Student: The target is an HPr family phosphocarrier protein from Atopobiaceae.

Target sequence: MAEKSFQYMVTDAAGLHARPASDLSKFAKSLGSKVTLVKGDKRVDAKSVLMIMAAGVSQGNTVTFEVSGDDAEREAAELEEFCKQNL

Starting minibinder: MSEEEEERELRELVRKMKRAIRILIAHGFDAEELKEEVIEYFEENYPEDAEEYKRELLRVIRRLASR

The predicted pose of the binder on its target:
């Protein structure tokens, strides 16, 4: 099982709130890999809109995405592009 | 101590989850999906301990989803 991670600084004015959180969770659900959002010492399931919002990510915060699965390298690249286009 | 800090962190997490639920339902998110997320979170992270918090969050979802 492969693992790949990358960091991303959230630029959306709402941070990961409501609409961006929903968009992120839906995109992450389309991936076969396990996707974990890390902010500081908090680790949440990126496929859960509720937990993304509970993590408290604001504009300008840097988070780490950890992608684990057979296609982790490809799916991490797809997720990183999604973040650049939407977050 | 450690025990007191863990309880404080859980209460704060539950408070954040309540606020998130209110916002998500106000934006038209599916209440049943939110219930499933609450259930899964507590079964994975607090399978024997936080039943009252889980039930409270489910009641909040049910109340906010009704008209």
């Amino acid at each position: 099982m492969a693992e790949k991670s990358f960091q991303y600084m959230v630029t959306d004015a709402a941070g990961l709130h409501a609409r961006p959180a929903s968009d992120l969770s839906k995109f992450a659900k389309s991936l076969g890999s396990k996707v974990t959002l890390v902010k500081g010492d908090k680790r949440v399931d990126a496929k859960s809109v509720l937990m993304i919002m509970a993590a408290g990510v604001s504009q300008g915060n840097t988070v780490t995405f950890e992608v684990s699965g057979d296609d982790a390298e490809r799916e991490a690249a797809e997720l990183e592009e999604f973040c650049k286009q939407n977050l | 101590m450690s025990e007191e800090e863990e309880e404080r962190e859980l209460r704060e997490l539950v408070r954040k989850m309540k606020r998130a639920i209110r916002i998500l339902i106000a934006h038209g998110f599916d209440a049943e999906e939110l219930k499933e997320e609450v259930i899964e979170y507590f079964e994975e992270n607090y399978p024997e301990d936080a039943e009252e918090y889980k039930r409270e969050l489910l009641r909040v979802i049910r109340r906010l989803a009704s008209r």

All structures and binding effects here are computed predictions, not measurements.

Assuming the binder variant Ile23→Asn + Glu33→Asp + Leu34→Tyr were built, would it beat the starting design?

Tutor: Ile23 rests against target His17 and Met53, Glu33 forms a salt bridge with target Lys29, and Leu34 grazes target Val49 and Leu50. The variant would probably fall far short. Asn23 keeps only Met53, Asp33 loses the bridge, and Tyr34 meets Val49. Nearby contacts shift too, so no single mutation can be blamed.

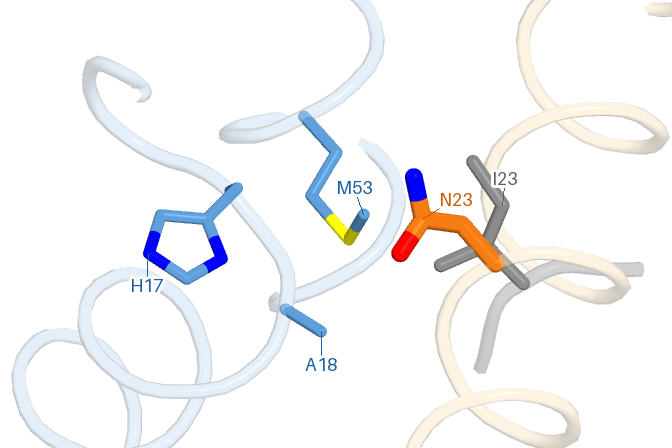
Ile23→Asn, with the old side chain gray, the new one orange, and target His17, Ala18 and Met53 blue. Only one of the repeated predictions is pictured each time, with dashes for its possible hydrogen bonds; the text counts only contacts that most of the models share.

Student: Is Ile23→Val + Phe29→Tyr + Glu37→Ile a gain or a loss?

Tutor: Ile23 touches target His17 and Met53, and Phe29, in a loop, touches target Ser22 and Val49. Glu37, on helix 2, hydrogen-bonds to target Ser48 and the Leu50 backbone. Seemingly a large loss. Val23 keeps only Met53 and Tyr29 only Val49. Ile37 lies against target Leu50 and Met51, but its side chain cannot hydrogen-bond, which may contribute.

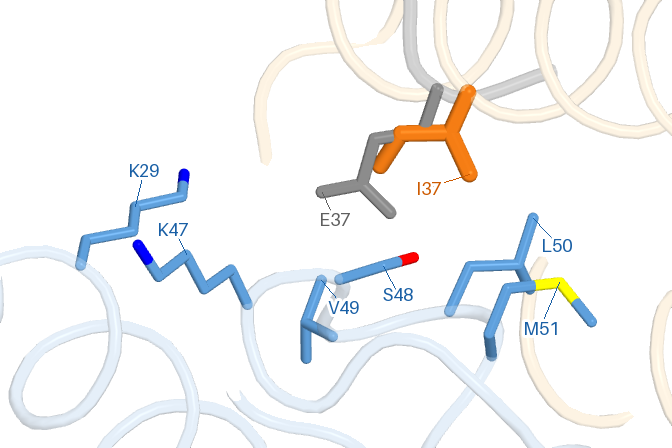
Glu37→Ile, with target Ser48, Val49, Leu50 and Met51.

Student: Tell me whether Phe29→Trp + Tyr41→Trp affects binding.

Tutor: Phe29 sits against target Ser22 and Val49, and Tyr41, on helix 2, against target Met51. Predicted binding weakens sharply. The tryptophans keep those same partners, so the contacts don't explain the drop.

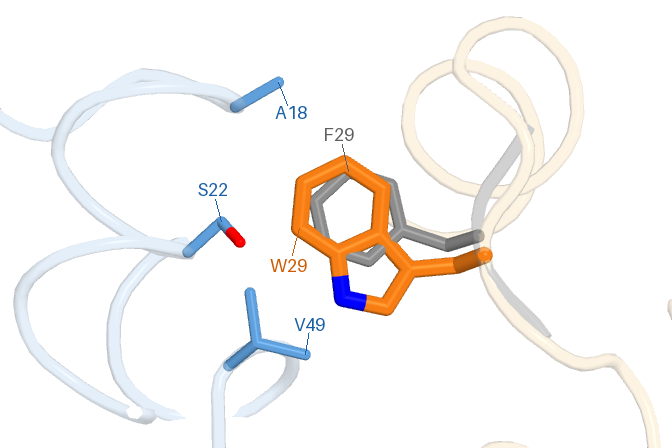
Phe29→Trp, with target Ala18, Ser22 and Val49.

Student: Weaker or stronger: the binder with Lys16→Ala + Glu33→Asp?

Tutor: Lys16, on helix 1, touches target Ala54 and lies near target Lys42, while Glu33 pairs with target Lys29. Stronger, by prediction, and this becomes the current lead. Ala16 still touches Ala54, and Asp33 has no stable contact. Removing repulsion between the lysines plausibly outweighs the lost salt bridge, though neither mutation is tested alone.

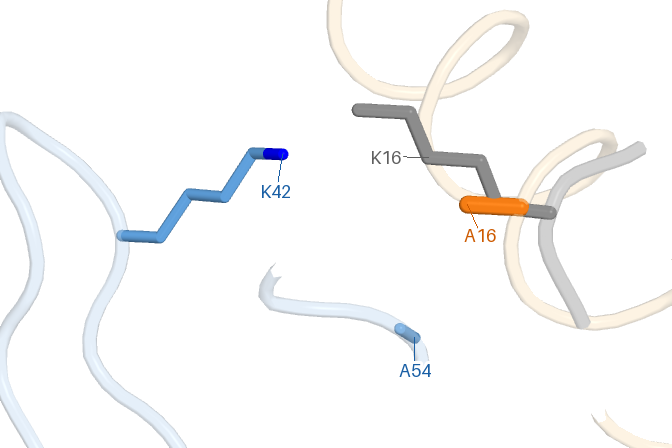
Lys16→Ala, with target Lys42 and Ala54.

Student: Does Arg55→Glu make this a weaker binder?

Tutor: Arg55, on helix 3, has no lasting contact with the target. Predicted binding is about unchanged, so the mutation isn't kept. Glu55 finds no partner either, probably why reversing the charge matters so little.

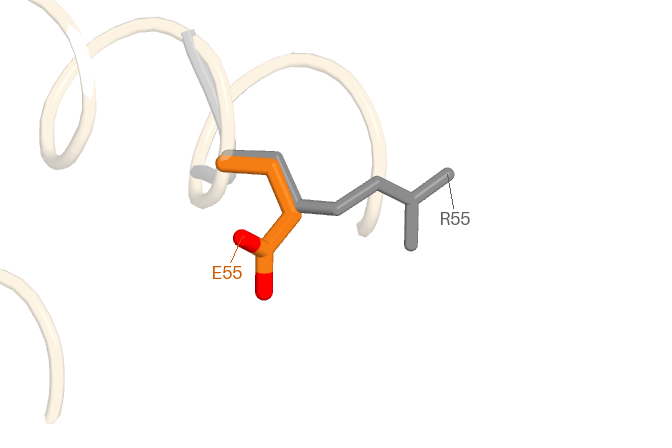
Arg55→Glu, with no target residue close enough to draw.

Student: If Leu13→Phe + Ala16→Ser + Met17→Glu were built, would it beat the current lead?

Tutor: Along helix 1, Leu13 touches target Met51, Ala16 target Ala54, and Met17 target Leu50 and Met51. It would probably do much worse. The binder sits differently: Phe13 meets target Val49, Ser16 brushes target Lys29, and Glu17 hydrogen-bonds to target Ser48 and the Val49 and Leu50 backbone. A charge facing a hydrophobic patch may favor this rearrangement, and new hydrogen bonds need not mean a better interface.

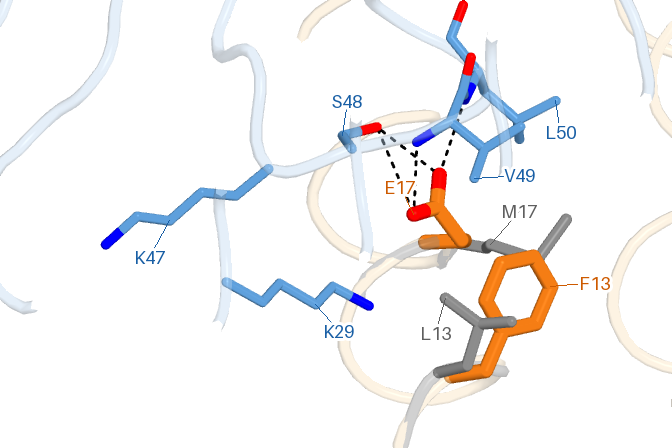
Met17→Glu and Leu13→Phe, with the old binder laid onto the new pose beside target Lys29, Ser48, Val49 and Leu50.

Student: In your view, is Phe29→Tyr + Tyr41→Gln a gain or a loss?

Tutor: Phe29 contacts target Ser22 and Val49, and Tyr41 target Met51. Seemingly a loss. Tyr29 again gives up Ser22, while Gln41 keeps Met51 and hydrogen-bonds to target Asp45. Binder Glu44 now lies near that same negative residue, and binder Glu37 loses its packing against target Leu50. Repulsion and altered packing may outweigh the new bond.

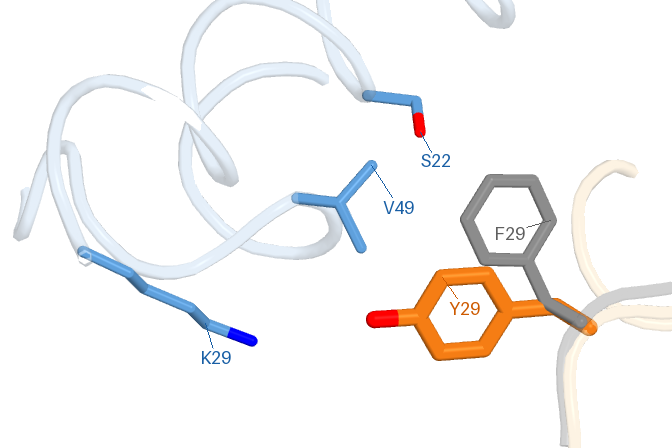
Phe29→Tyr, with target Ser22, Lys29 and Val49.

Student: Does Ile23→Thr + Glu37→Phe affect how the binder binds?

Tutor: Ile23 touches target His17 and Met53. In the current lead, Glu37 hydrogen-bonds to target Ser48 and the backbone of Val49 and Leu50. Modelled binding weakens greatly, and the binder cannot be placed reliably, so there are no new contacts to read. Phenylalanine cannot replace those hydrogen bonds, which is one plausible cause.

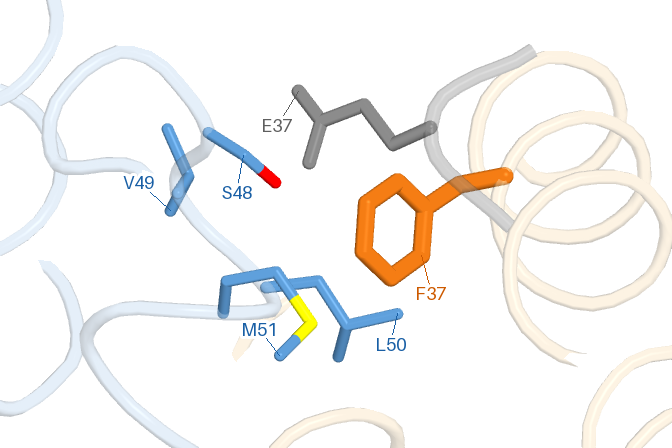
Glu37→Phe, with target Ser48, Val49, Leu50 and Met51.

Student: Weaker or stronger with His27→Phe + Glu37→Lys?

Tutor: His27, on helix 1, leans on target Ala18, and Glu37 bonds to target Ser48 and the adjoining backbone. The prediction is much weaker, with no trustworthy bound arrangement. Lysine's charged side chain donates hydrogen bonds but cannot accept them, so it may suit this site poorly. The effect of Phe27 can't be separated out.

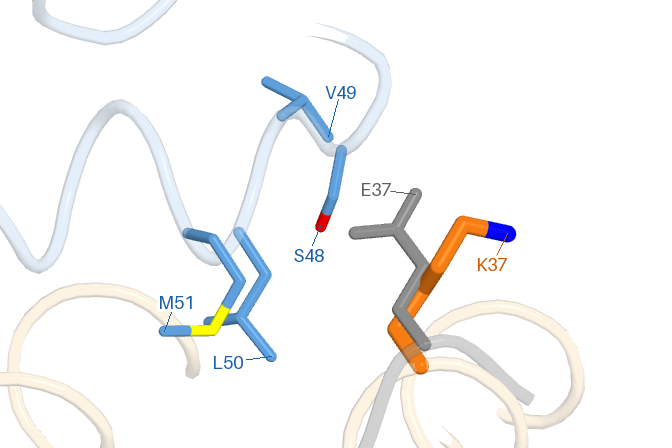
Glu37→Lys, with target Ser48, Val49, Leu50 and Met51.

Student: Does Glu37→Gln weaken binding?

Tutor: Glu37 makes those hydrogen bonds while nestling against target Ser48 and Leu50. No, predicted binding strengthens, and this variant becomes the current lead. Gln37 keeps all the same contacts, so they alone don't explain the gain. Perhaps a neutral amide, with similar reach and an oxygen that still accepts hydrogen bonds, costs less to withdraw from water than a carboxylate.

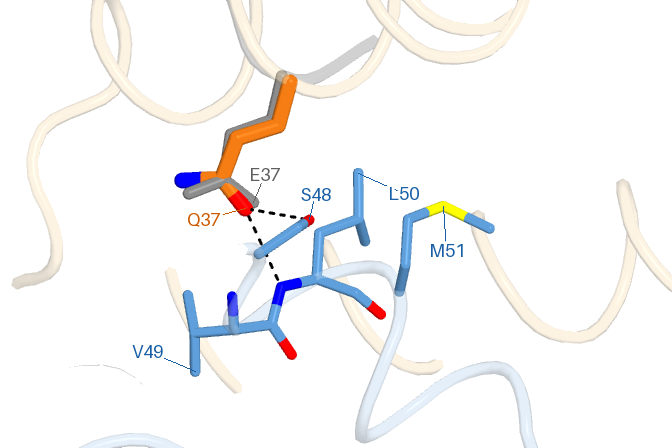
Glu37→Gln, with target Ser48, Val49, Leu50 and Met51.

Student: Assuming Ala16→Glu + Leu24→Phe + Tyr41→Thr were built, would it outdo the current lead?

Tutor: Ala16 touches target Ala54, Leu24 on helix 1 touches target Val49, Leu50 and Met53, and Tyr41 touches target Met51. Most likely it would fall far behind. Those contacts persist, Phe24 adds target Ala18, and Thr41 hydrogen-bonds to target Ser48. However, binder Leu13 and Met17 both lose Met51, suggesting that helix 1 fits less well.

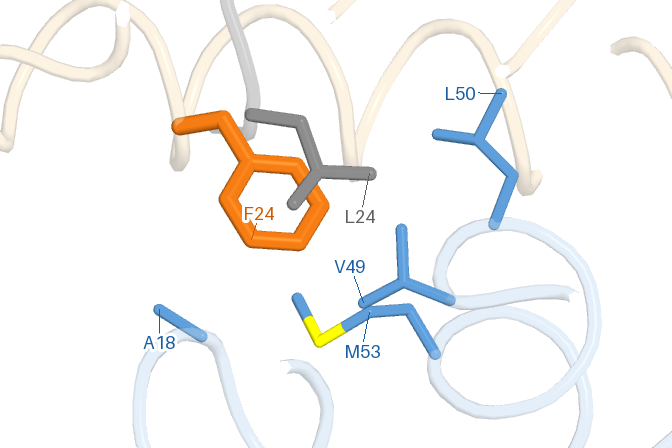
Leu24→Phe, with target Ala18, Val49, Leu50 and Met53.

Student: Would you call Ile39→Val a gain or a loss?

Tutor: Ile39, on helix 2, has no persistent target contact. Seemingly a wash, so the current lead stays. Val39 also stays clear of the target, which likely explains the tolerance. Binder Leu13 picks up target Lys42 and Ala54 without evident benefit.

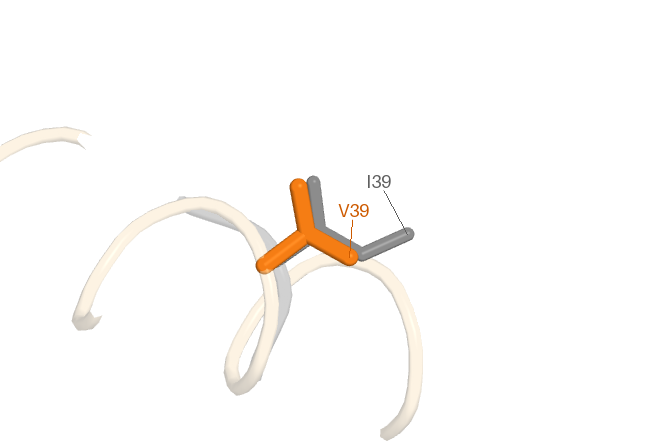
Ile39→Val, with no target residue near enough to show.

Student: Tell me whether Leu24→Val affects binding.

Tutor: Leu24 spans target Val49, Leu50 and Met53. Computed binding weakens greatly. Val24 reaches only Met53, and binder Leu13 loses target Met51. Valine is hydrophobic too, but shorter and branched nearer the backbone, so leucine's reach and shape seem to matter.

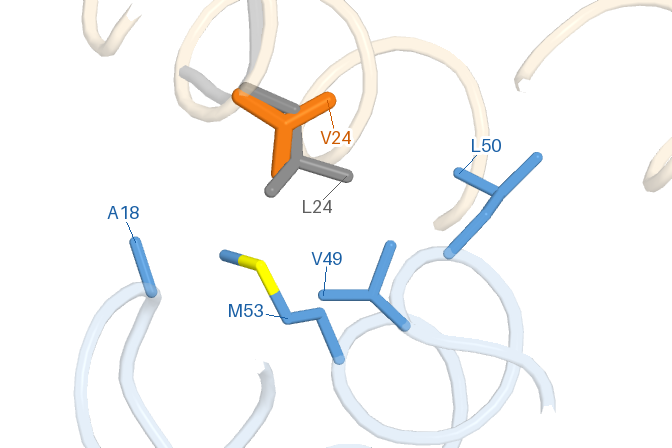
Leu24→Val, with target Ala18, Val49, Leu50 and Met53.

Student: Weaker or stronger: the binder with Leu13→Arg + Ile21→Glu?

Tutor: On helix 1, Leu13 lies against target Met51 and Ile21 against target Leu50. It is expected to be far weaker, and no dependable placement emerges. Both mutations put charges against hydrophobic side chains, where burial is probably costly, though either could dominate.

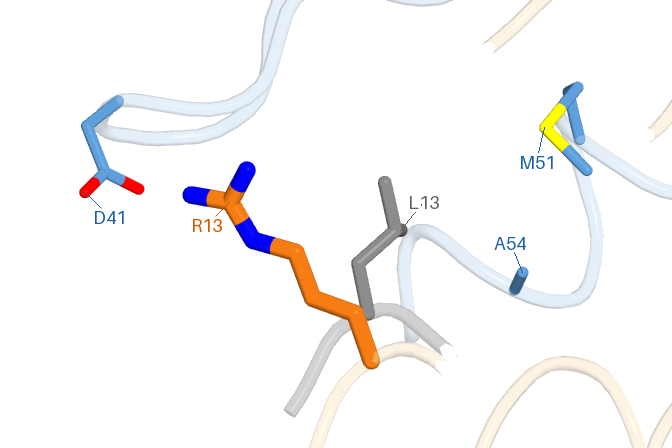
Leu13→Arg, with target Asp41, Met51 and Ala54.

Student: Does Ile23→Gln make it a weaker binder?

Tutor: Ile23 contacts target His17 and Met53. No, predicted binding is about the same, and the current lead stays. Gln23 keeps only Met53, so the His17 contact appears dispensable. Losing it is therefore unlikely to explain, by itself, the earlier variants containing Asn23 or Val23.

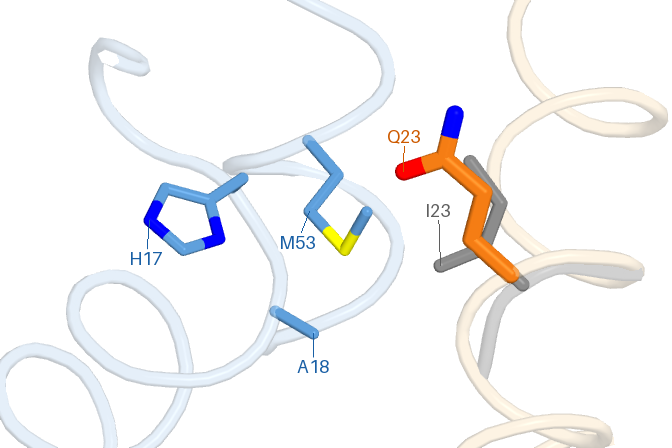
Ile23→Gln, with target His17, Ala18 and Met53.

Student: If Glu9→Arg + Leu13→Met + Ile23→Thr were built, would it beat the current lead?

Tutor: Glu9, on helix 1, sits near the similarly negative target Asp41. Leu13 touches target Met51, and Ile23 target His17 and Met53. Most likely yes, and all three mutations are carried forward. Arg9 forms a salt bridge with Asp41, Met13 keeps Met51 and adds target Lys42, and Thr23 retains both partners. Turning repulsion into attraction is a plausible reason, but no variant isolates it. Thr23's presence here also points to Phe37 as the likelier problem in their earlier pairing.

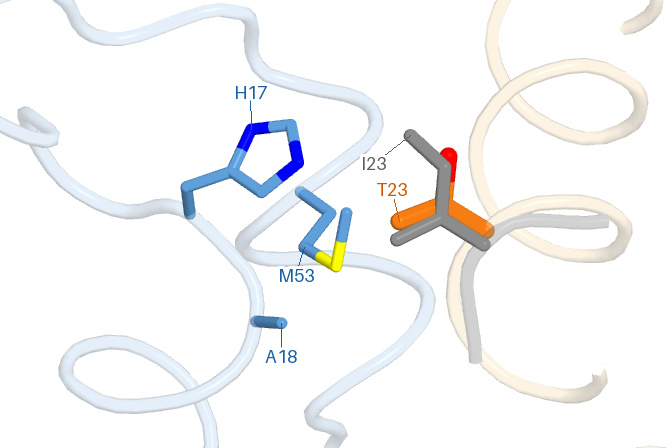
Ile23→Thr, with target His17, Ala18 and Met53.

Student: Is Ala20→Leu a gain or a loss for binding?

Tutor: Ala20, on helix 1, sits against target Met53. A large predicted loss, leaving no convincing bound arrangement. The helix probably approaches the target too closely here to accommodate leucine.

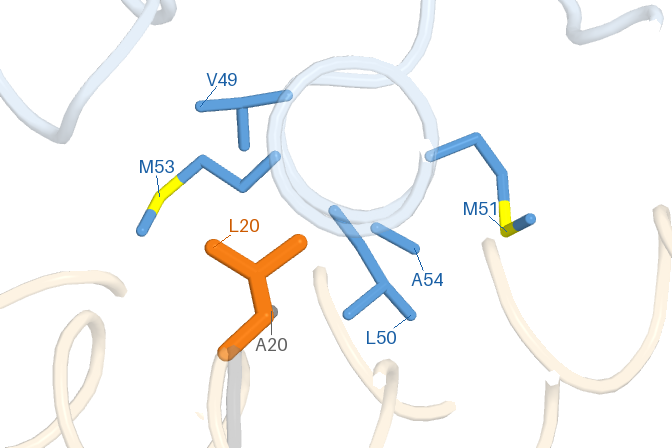
Ala20→Leu, with the variant laid onto the earlier design's pose beside target Val49, Leu50, Met51, Met53 and Ala54.

Student: Which design comes out best overall?

Tutor: The one carrying Glu9→Arg + Leu13→Met + Lys16→Ala + Ile23→Thr + Glu33→Asp + Glu37→Gln. It is predicted to bind far better than the start, and its interface is modelled with confidence.

Its sequence is: MSEEEEERRLREMVRAMKRAIRTLIAHGFDAEDLKEQVIEYFEENYPEDAEEYKRELLRVIRRLASR

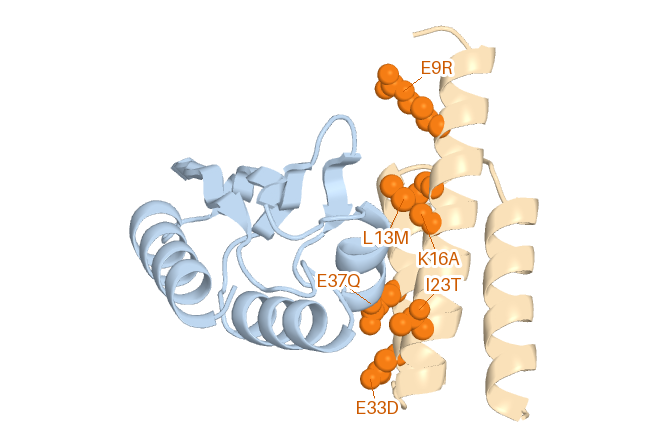
The whole final complex, with the target pale blue, the binder pale orange, and side chains that differ from the start as orange spheres.

Student: What does this target want from a binder?

Tutor: The predictions favor a close hydrophobic fit over target Val49, Leu50, Met51, Met53 and Ala54. Binder Met13, Met17, Ile21 and Leu24 supply it, with small alanines at 16 and 20. Around them, binder His27, Phe29 and Tyr41 lay rings against the target, although those positions only change alongside others. Position 37 favors a hydrogen-bond acceptor for target Ser48 and the neighboring backbone, with neutral glutamine ahead of glutamate. Less certainly, the predictions favor a positive residue at 9, facing target Asp41, and an uncharged one at 16, near target Lys42. Binder position 23 tolerates glutamine or threonine, and the mutations at 39 and 55 matter little.

The clearest things to avoid are added bulk at 20 and a shorter side chain at 24. The combined variants also argue against charges at 13, 17 and 21, and against hydrophobic or positive residues at 37.